The target is an aminomethyltransferase folate-binding domain-containing protein from Pseudomonadota, and the sequence may represent one domain of it. The site is a patch of helices and loops, addressed here by a nanobody. Every structure and every stated effect on binding comes from computational prediction rather than experiment.

Target sequence: MTQTLSERAVIALTGPEAKSFLQGLVTNDVTKVAPDHPAYAALLTPQGKILFDFLVFASDDGLFLDCRKSVREALIKRLSMYKLRAQVEISPRDDLAVVLEGAADPRHPGLPPRGIAAITGTPADEAYLARRLELGIPEGDDFGSGALFALDAGFDELHGVAFDKGCYIGQELTARMKHRGTDRKRLLLATALEGALSQNTPVTSGDMALGDIISVYGAKGFALIRLDRLAEAKEPLVAAGLAVILTKQDWLV

Starting nanobody: QVQLQESGGGLVQAGGSLRLSCAASGSNYSFIIMGWYRQAPGKEREFVATILKDGDTDYADSVKGRFTISRDNAKNTVYLQMNSLKPEDTAVYYCAVYAVPEDDPTGFTQYWGQGTQVTVSS

In silico complex, binder last:
């Protein structure tokens, strides 16, 4: 049985300017998208913080965006505001599902294959989440909304940024961060030794705050952490009274 | 060709106020995002505030509650009302816009003004 991600949704961008329209907005090069070569990308705020992340697939007459279902309406609204006179139609595709077969996921080889199909399948959302957390791969809510800079969230290592393309929204800061190599903050995997993590709580070592829990999945979550403070930490790590382990994912540089 | 005309900079005492203006002009352009950046001596240019064509705003944490960005879409003019000014706000303030030509509706490009000096004395 084909496995689907029921928490994902599809947007179609159709028309002769679909690729060039999206190319001017997002972090990655969508001109190279082909049936066996999807791209990972984000739409950023003008200051360079992640608003929406998504996978970009080729379609017969443009592109498909594979995005989190809960934000599809907001993403369509934002893209529509940028559309102006571009010859592109932006529409939800409830007849299409995100499936765990097709092309290699561009973010990490440990993730299952990914595709878009007009089928009903078996939801695999729990197994997919478990695999993402095992690999420490953030997506969607793990970035907040307009909260994290793309490179702090690992977008370079996840292959979500092209540094050799033309203009896009938020490029100036993203390019400067890459050029200087500054990595004072990183989005790390957090694990509570017992109990469940709580969103938006500080991670501390004694009196020193290291950062905050951004998203939670029971005992696991993602935390935006100051690496200089983590290196200086001398006390056990705590969030909301729970002992916490921070893991720098093996795919982070 | 997009032209940005900034005005409103100057010298002010700490605690005072200034209002910056930037008029954007260019035949057959739409100005989607307008905003302000600043650069203090010896520092990199930093984000201050942006406003989208629909009025949605964003601010740097260091200016929230003190600065207000607004725009007049009919005049293609963006404003920055700066209240409770501090010596740390001393910088050259640059207008920046993201604009699209009507004859190339995917030709999204950022343009910068020449800057206007704001000096806040203690």
């Amino acid at each position: 049985m084909t496995q689907t991600l029921s928490e994902r949704a599809v947007i179609a961008l159709t028309g002769p300017e679909a690729k060039s329209f999206l190319q001017g907005l997002v972090t990655n090069d969508v001109t190279k998208v082909a049936p066996d070569h999807p791209a990972y990308a984000a739409l950023l705020t003008p200051q360079g913080k992640i608003l929406f992340d998504f996978l970009v697939f080729a379609s017969d007459d443009g592109l498909f965006l594979d995005c989190r279902k809960s934000v599809r309406e907001a993403l369509i609204k934002r893209l529509s505001m940028y559309k102006l006179r571009a010859q592109v139609e932006i529409s939800p595709r409830d007849d299409l599902a995100v499936v765990l077969e097709g092309a290699a996921d561009p973010r990490h080889p440990g993730l299952p294959p990914r595709g878009i199909a007009a089928i009903t399948g078996t939801p695999a959302d729990e197994a997919y989440l478990a695999r993402r957390l095992e690999l420490g791969i953030p997506e969607g809510d793990d970035f907040g909304s307009g909260a994290l800079f793309a490179l702090d969230a690992g977008f370079d290592e996840l292959h979500g940024v092209a540094f050799d393309k033309g203009c896009y929204i938020g490029q100036e800061l993203t390019a400067r961060m890459k050029h200087r190599g500054t990595d004072r903050k990183r989005l790390l995997l957090a694990t509570a030794l017992e109990g469940a993590l709580s969103q938006n709580t500080p991670v501390t070592s004694g009196d020193m705050a290291l950062g905050d829990i951004i998203s939670v999945y029971g005992a696991k979550g993602f935390a935006l952490i100051r690496l200089d403070r983590l290196a200086e930490a001398k006390e056990p790590l705590v969030a909301a009274g729970l002992a916490v382990i921070l893991t720098k994912q093996d795919w982070l540089v | 060709q997009v032209q940005l005309q900034e005005s409103g900079g100057g010298l002010v005492q700490a605690g005072g106020s200034l209002r910056l203006s930037c008029a954007a002009s260019g035949s057959n352009y739409s100005f989607i995002i307008m905003g302000w950046y600043r650069q203090a001596p010896g520092k990199e240019r930093e984000f201050v505030a942006t406003i989208l064509k629909d009025g949605d705003t964003d601010y740097a944490d260091s200016v929230k509650g003190r600065f207000t960005i607004s725009r007049d879409n009919a005049k293609n003019t963006v404003y920055l009302q700066m209240n409770s000014l501090k010596p740390e706000d001393t910088a050259v303030y640059y207008c920046a816009v993201y604009a699209v030509p009507e004859d190339d509706p995917t030709g999204f490009t950022q343009y910068w003004g020449q800057g206007t000096q704001v000096t806040v004395s203690s």

Numbering is sequential along each chain and follows no antibody scheme. All changes are in the nanobody, and each design is compared with the reference, the best design so far.

Ile33Thr, Asp58Ser and Tyr98Phe together are a large predicted loss for binding. In the reference, Ile33 (CDR1) packs against target Pro46, Tyr82 and Ile169, Tyr98 (CDR3) also meets Ile169, and Asp58 (CDR2) grazes target Thr45 and Gln47. The design has no reliable pose. Threonine may be too small and polar for this hydrophobic surface, though its effect is not isolated.

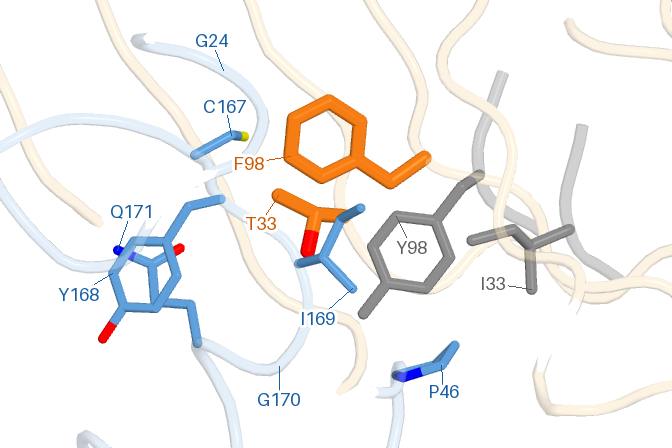
Tyr98Phe and Ile33Thr near target Pro46 and Ile169, with old side chains gray, new ones orange and target residues blue. Throughout, dashed lines are the polar contacts of just the one model drawn; only those that persist from model to model count as bonds in the text.

The Asp58Asn, Pro105Arg design probably binds much worse, according to the model, and cannot be placed with confidence. Pro105 (CDR3) had rested on target Arg85 and Ala86. Arginine would loosen the loop and bring like charges together, while Asn58 removes an acid near target Gln47.

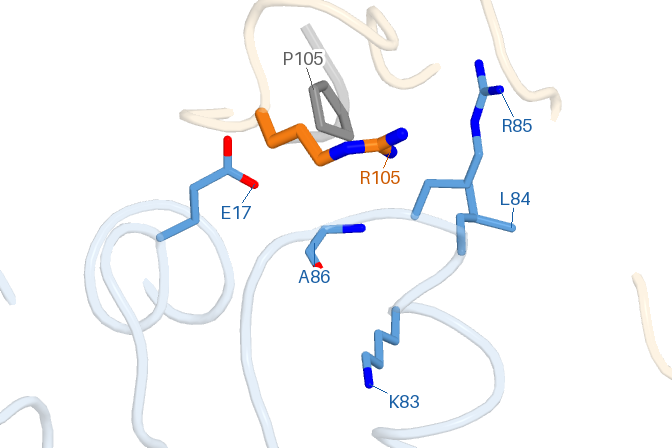
Pro105Arg beside target Arg85 and Ala86.

With Phe108Leu and Gln110Leu, both in CDR3, the modelled complex seems more tightly bound. Residue 108 trades target Leu25 for Ile169, which may suit a branched aliphatic partner. Residue 110 still only brushes target Cys167 and Glu172, and nanobody Leu52 gains packing on target Arg78. This design becomes the reference.

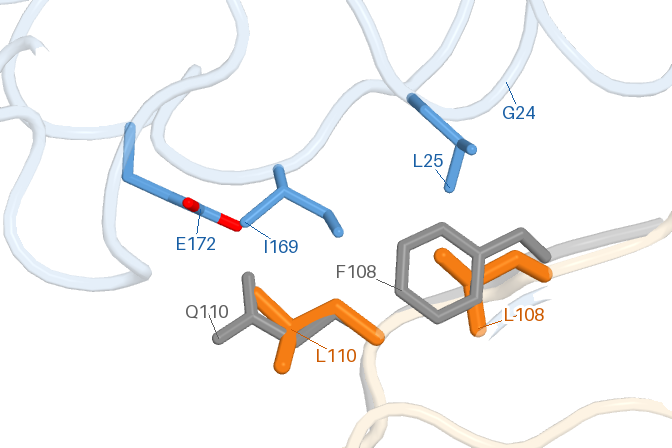
Phe108Leu and Gln110Leu with target Leu25, Ile169 and Glu172.

Asp56Phe, Pro105Ala and Leu108Ser amount to a large computed loss, with no dependable pose. They remove, respectively, a CDR2 salt bridge to target Arg78, the ring lying on target Arg85 and Ala86, and the leucine against target Ile169. Any of these could be responsible.

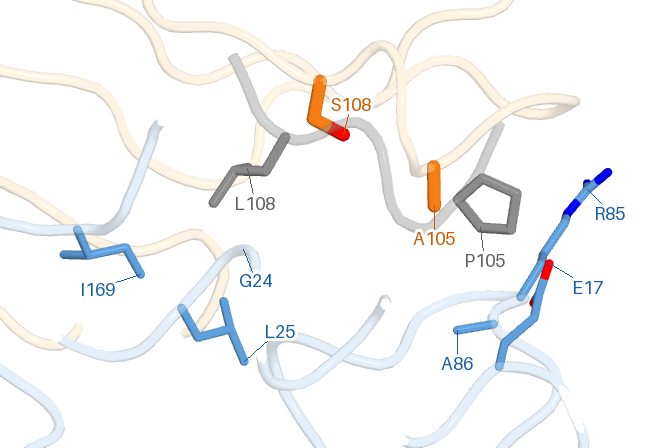
Pro105Ala and Leu108Ser, laid onto the reference pose, near target Arg85, Ala86 and Ile169.

The design with Leu52Phe, Tyr59Thr and Leu110Phe is expected to bind far worse. In CDR2, Phe52 adds target Pro46 and Tyr82 to the leucine's partners, Arg78 and Met81, while residue 59 loses its faint touch on target Gln47. Phe110 grazes only target Cys167. Nanobody Thr50 leaves target Pro46, and framework Glu44 loses target Arg176 and its salt bridge to Arg180, so the added bulk may unseat neighboring contacts.

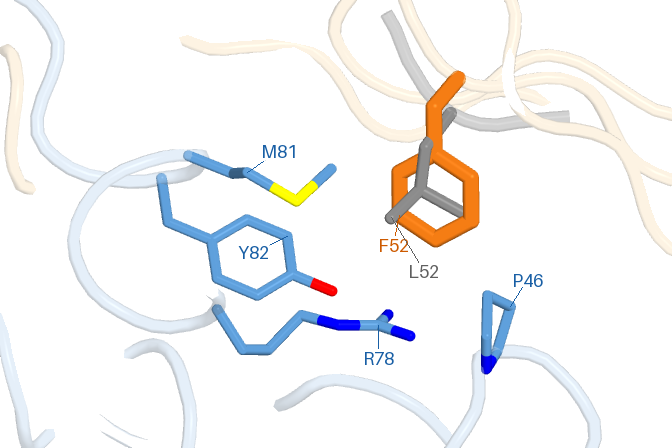
Leu52Phe among target Pro46, Arg78, Met81 and Tyr82.

With Tyr98Asn and Leu108Met, the predicted complex seems much looser, and its pose is uncertain. Both original residues pack on target Ile169, and Tyr98 also hydrogen-bonds to the backbone of target Gly170. A short amide and a flexible methionine may cover this loop poorly.

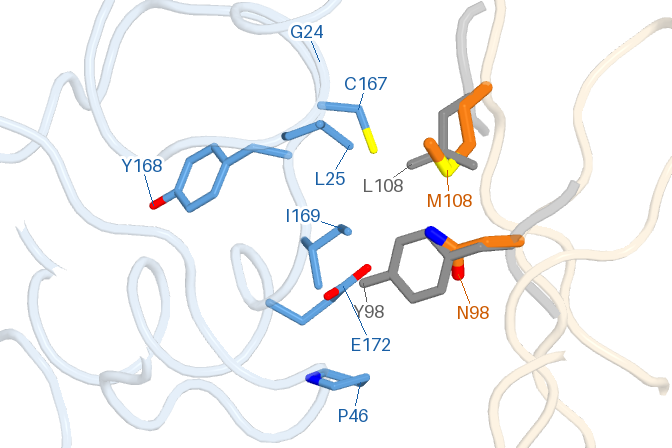
Leu108Met and Tyr98Asn, laid onto the reference pose, around target Ile169.

Asp58Glu alone is a predicted gain for binding. Where aspartate hardly reaches target Thr45 and Gln47, glutamate packs on both and hydrogen-bonds to Thr45 and the Gln47 backbone. Framework Phe47 also gains target Pro46. Since the charge is unchanged, the extra methylene's reach is the likely benefit. This design becomes the reference.

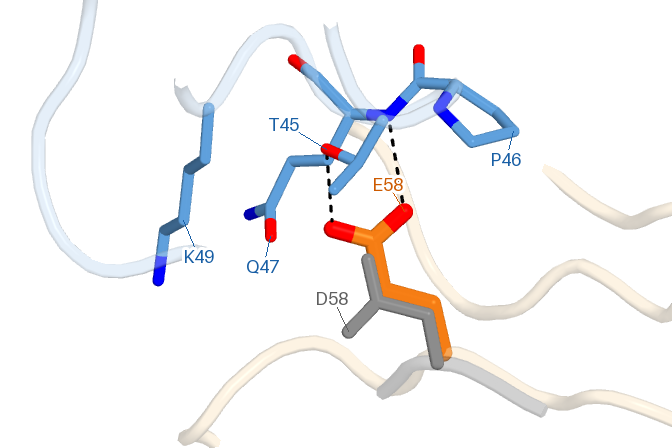
Asp58Glu beside target Thr45, Pro46 and Gln47.

The Asp56Tyr, Tyr98Lys design probably binds far worse, by the model's estimate. Residue 56 exchanges its salt bridge with target Arg78 for packing on Thr45. Residue 98 gives up target Ile169 and Gly170 for a salt bridge with Glu172. The pose shifts and nanobody Ile33 leaves target Tyr82, suggesting that the new contacts come at the expense of the central packing.

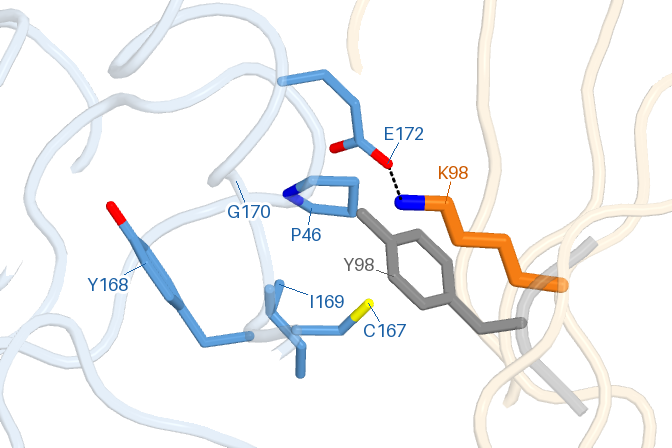
Tyr98Lys near target Ile169, Gly170 and Glu172.

With Ser30Asp in CDR1, the modelled complex seems just as tightly bound. Serine skims target Leu84, whereas aspartate packs on it and forms a salt bridge with Arg85, whose contacts now include a hydrogen bond to the nanobody Pro101 backbone. The cost of desolvating the charges may cancel the benefit. The change is not kept.

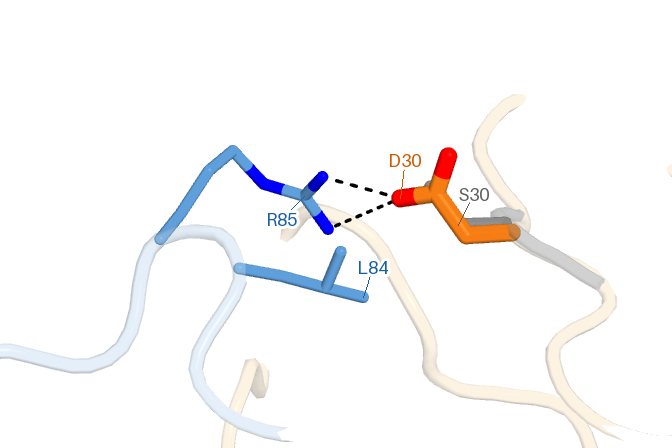
Ser30Asp beside target Leu84 and Arg85.

Ile33Leu, Tyr59Trp and Leu110Arg are a large computed loss, leaving no trustworthy pose. Residues 59 and 110 had only marginal contacts, with target Gln47 and Cys167 respectively. Leucine's different branching may fit less well against target Pro46, Tyr82 and Ile169, but the added bulk or charge elsewhere could also be the cause.

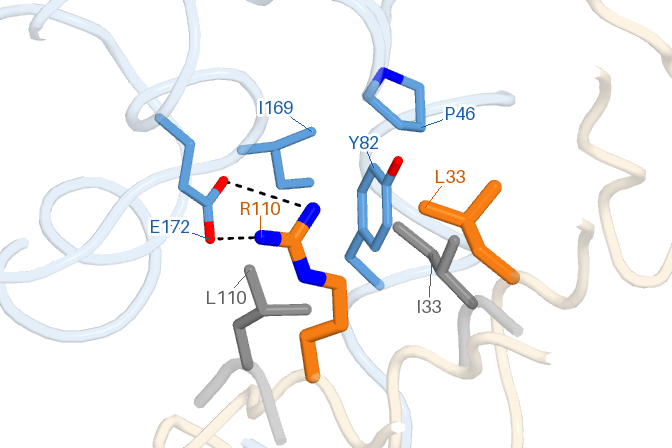
Ile33Leu and Leu110Arg with target Pro46, Tyr82, Ile169 and Glu172.

The Lys53Leu design is expected to bind about equally. This CDR2 lysine has no stable partner, and leucine only grazes target Met81 and Leu84, while nanobody Val100 loses Leu84. Little hydrophobic contact seems to be gained overall, and the reference stands.

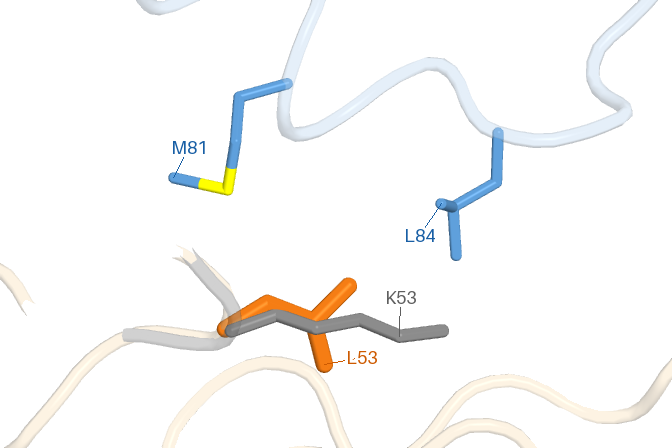
Lys53Leu near target Met81 and Leu84.

With Ser30Asp, Lys53Leu and Glu102Arg, the predicted complex seems tighter. Asp30 and Leu53 make the same contacts as they do singly, and nanobody Tyr98 gains target Cys167. In CDR3, residue 102 still packs on target Arg85 but replaces a salt bridge with a like-charge approach. Asp30 may offset that repulsion, yet the contacts do not fully explain the gain, and Glu102Arg is not tested alone. All three changes enter the reference.

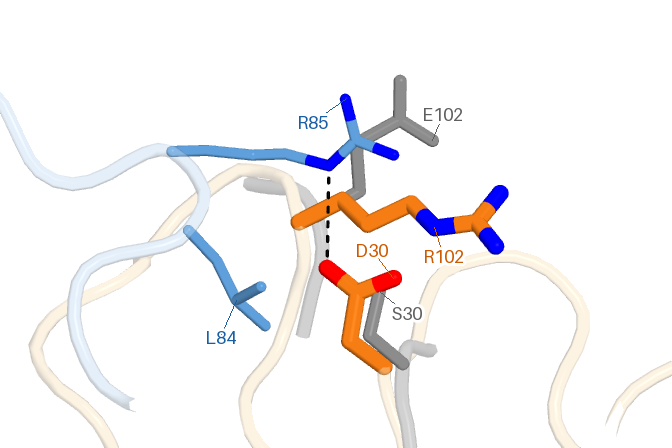
Glu102Arg and Ser30Asp around target Leu84 and Arg85.

Tyr98Trp is predicted to be neutral for binding. Tyrosine's packing on target Cys167 and Ile169 and its hydrogen bond to Gly170 give way to packing on Pro46. That hydrogen bond thus appears dispensable when a large ring finds other contact. Tyr98 is retained.

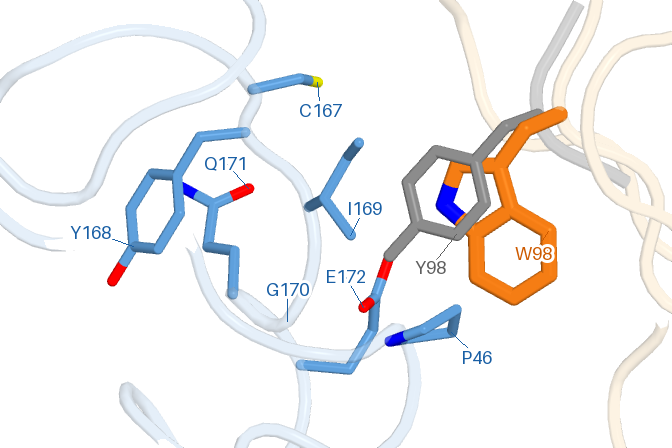
Tyr98Trp near target Pro46, Cys167, Ile169 and Gly170.

The Ile33Tyr, Pro105Gly design probably binds worse, as computed. Tyr33 keeps the isoleucine's packing partners and adds hydrogen bonds to target Arg78 and Tyr82. Gly105 trades target Arg85 and Ala86 for a backbone hydrogen bond to Glu17, while nanobody Thr106 loses target Glu17 and Phe21. A more flexible CDR3 may outweigh the added bonds, although the changes are not separated.

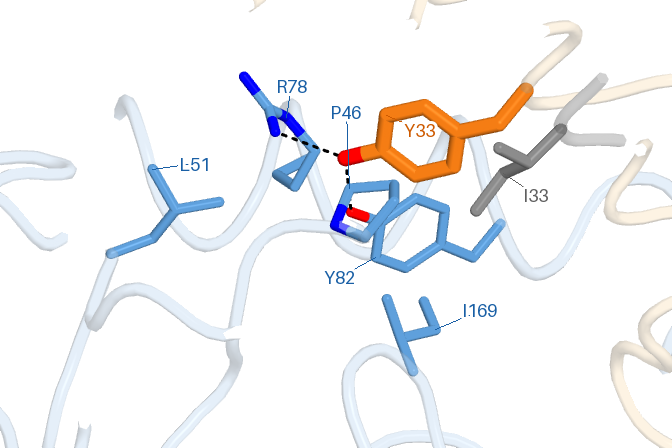
Ile33Tyr among target Pro46, Arg78, Tyr82 and Ile169.

With Asp54Thr, Asp56Thr and Arg102Tyr, the modelled complex seems far looser and has no settled pose. Asp54 (CDR2) had packed on target Met81, Asp56 had paired with Arg78, and Arg102 had lain against Arg85. Removing both acids plausibly spoils the charge match with the helix carrying Arg78.

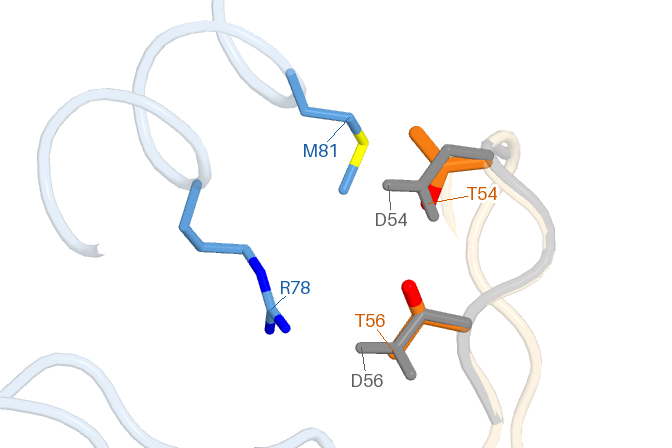
Asp54Thr and Asp56Thr, laid onto the reference pose, near target Arg78 and Met81.

Ile33Thr, Tyr59Asp and Leu110Arg are a large predicted loss. Thr33 keeps target Tyr82 but loses Pro46 and Ile169, and residue 59 leaves target Gln47. Arg110, unlike the barely engaged leucine, forms a salt bridge with target Glu172 and a hydrogen bond to the Pro46 backbone. These apparently cannot compensate for thinner packing, as nanobody Phe47 and Thr50 also leave target Pro46 and Asp54 leaves Met81.

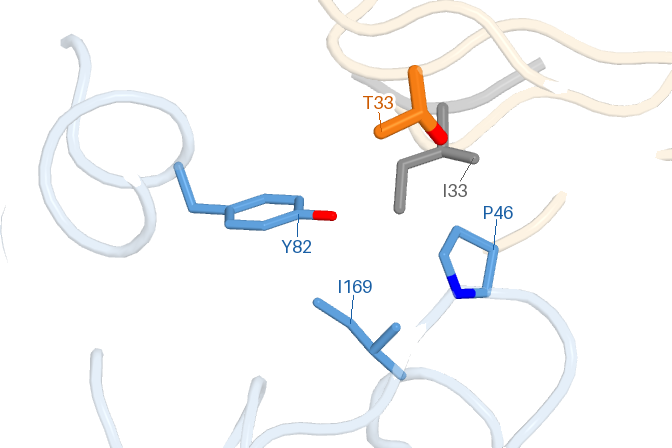
Ile33Thr with target Pro46, Tyr82 and Ile169.

The best design overall carries Ser30Asp, Lys53Leu, Asp58Glu, Glu102Arg, Phe108Leu and Gln110Leu. It has a confidently modelled interface and is predicted to bind far better than the starting nanobody.

Final nanobody: QVQLQESGGGLVQAGGSLRLSCAASGSNYDFIIMGWYRQAPGKEREFVATILLDGDTEYADSVKGRFTISRDNAKNTVYLQMNSLKPEDTAVYYCAVYAVPRDDPTGLTLYWGQGTQVTVSS

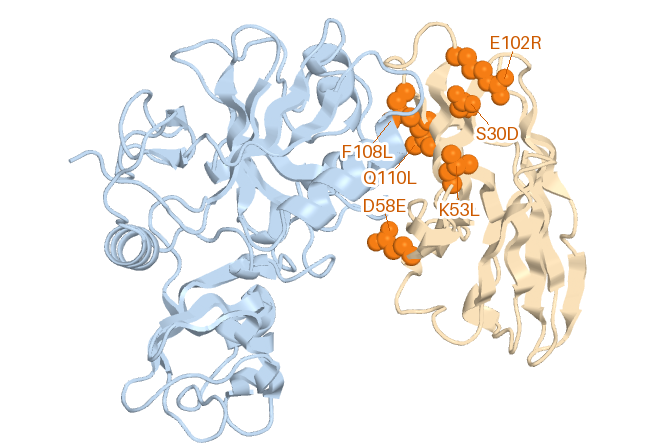
The final complex, with the target pale blue, the nanobody pale orange and side chains that differ from the start as orange spheres.

For this target, the predictions favor a hydrophobic center covering Pro46, Met81, Tyr82, Leu84 and Ile169. The nanobody supplies isoleucines at 32 and 33, leucines at 52 and 108, Phe47 and Thr50, and a large aromatic at 98, either tyrosine or tryptophan. Pro105 and Thr106 extend the contact to target Arg85 and Ala86 and to Glu17, Ser20 and Phe21, respectively, while framework Arg45 and Trp112 meet target Glu172.

Around this center, the clearest preference is for glutamate at 58, long enough to reach target Thr45 and Gln47. Asp56 pairs with target Arg78, and Asp30 opposite Arg85 is favored in combination with Leu53 and Arg102.

The predictions argue against replacing Ile33, Asp56, Tyr59 or Pro105, enlarging Leu52, or placing a nonaromatic residue at 98, although each was tried only alongside other changes. They also caution against adding salt bridges or hydrogen bonds at the cost of existing packing.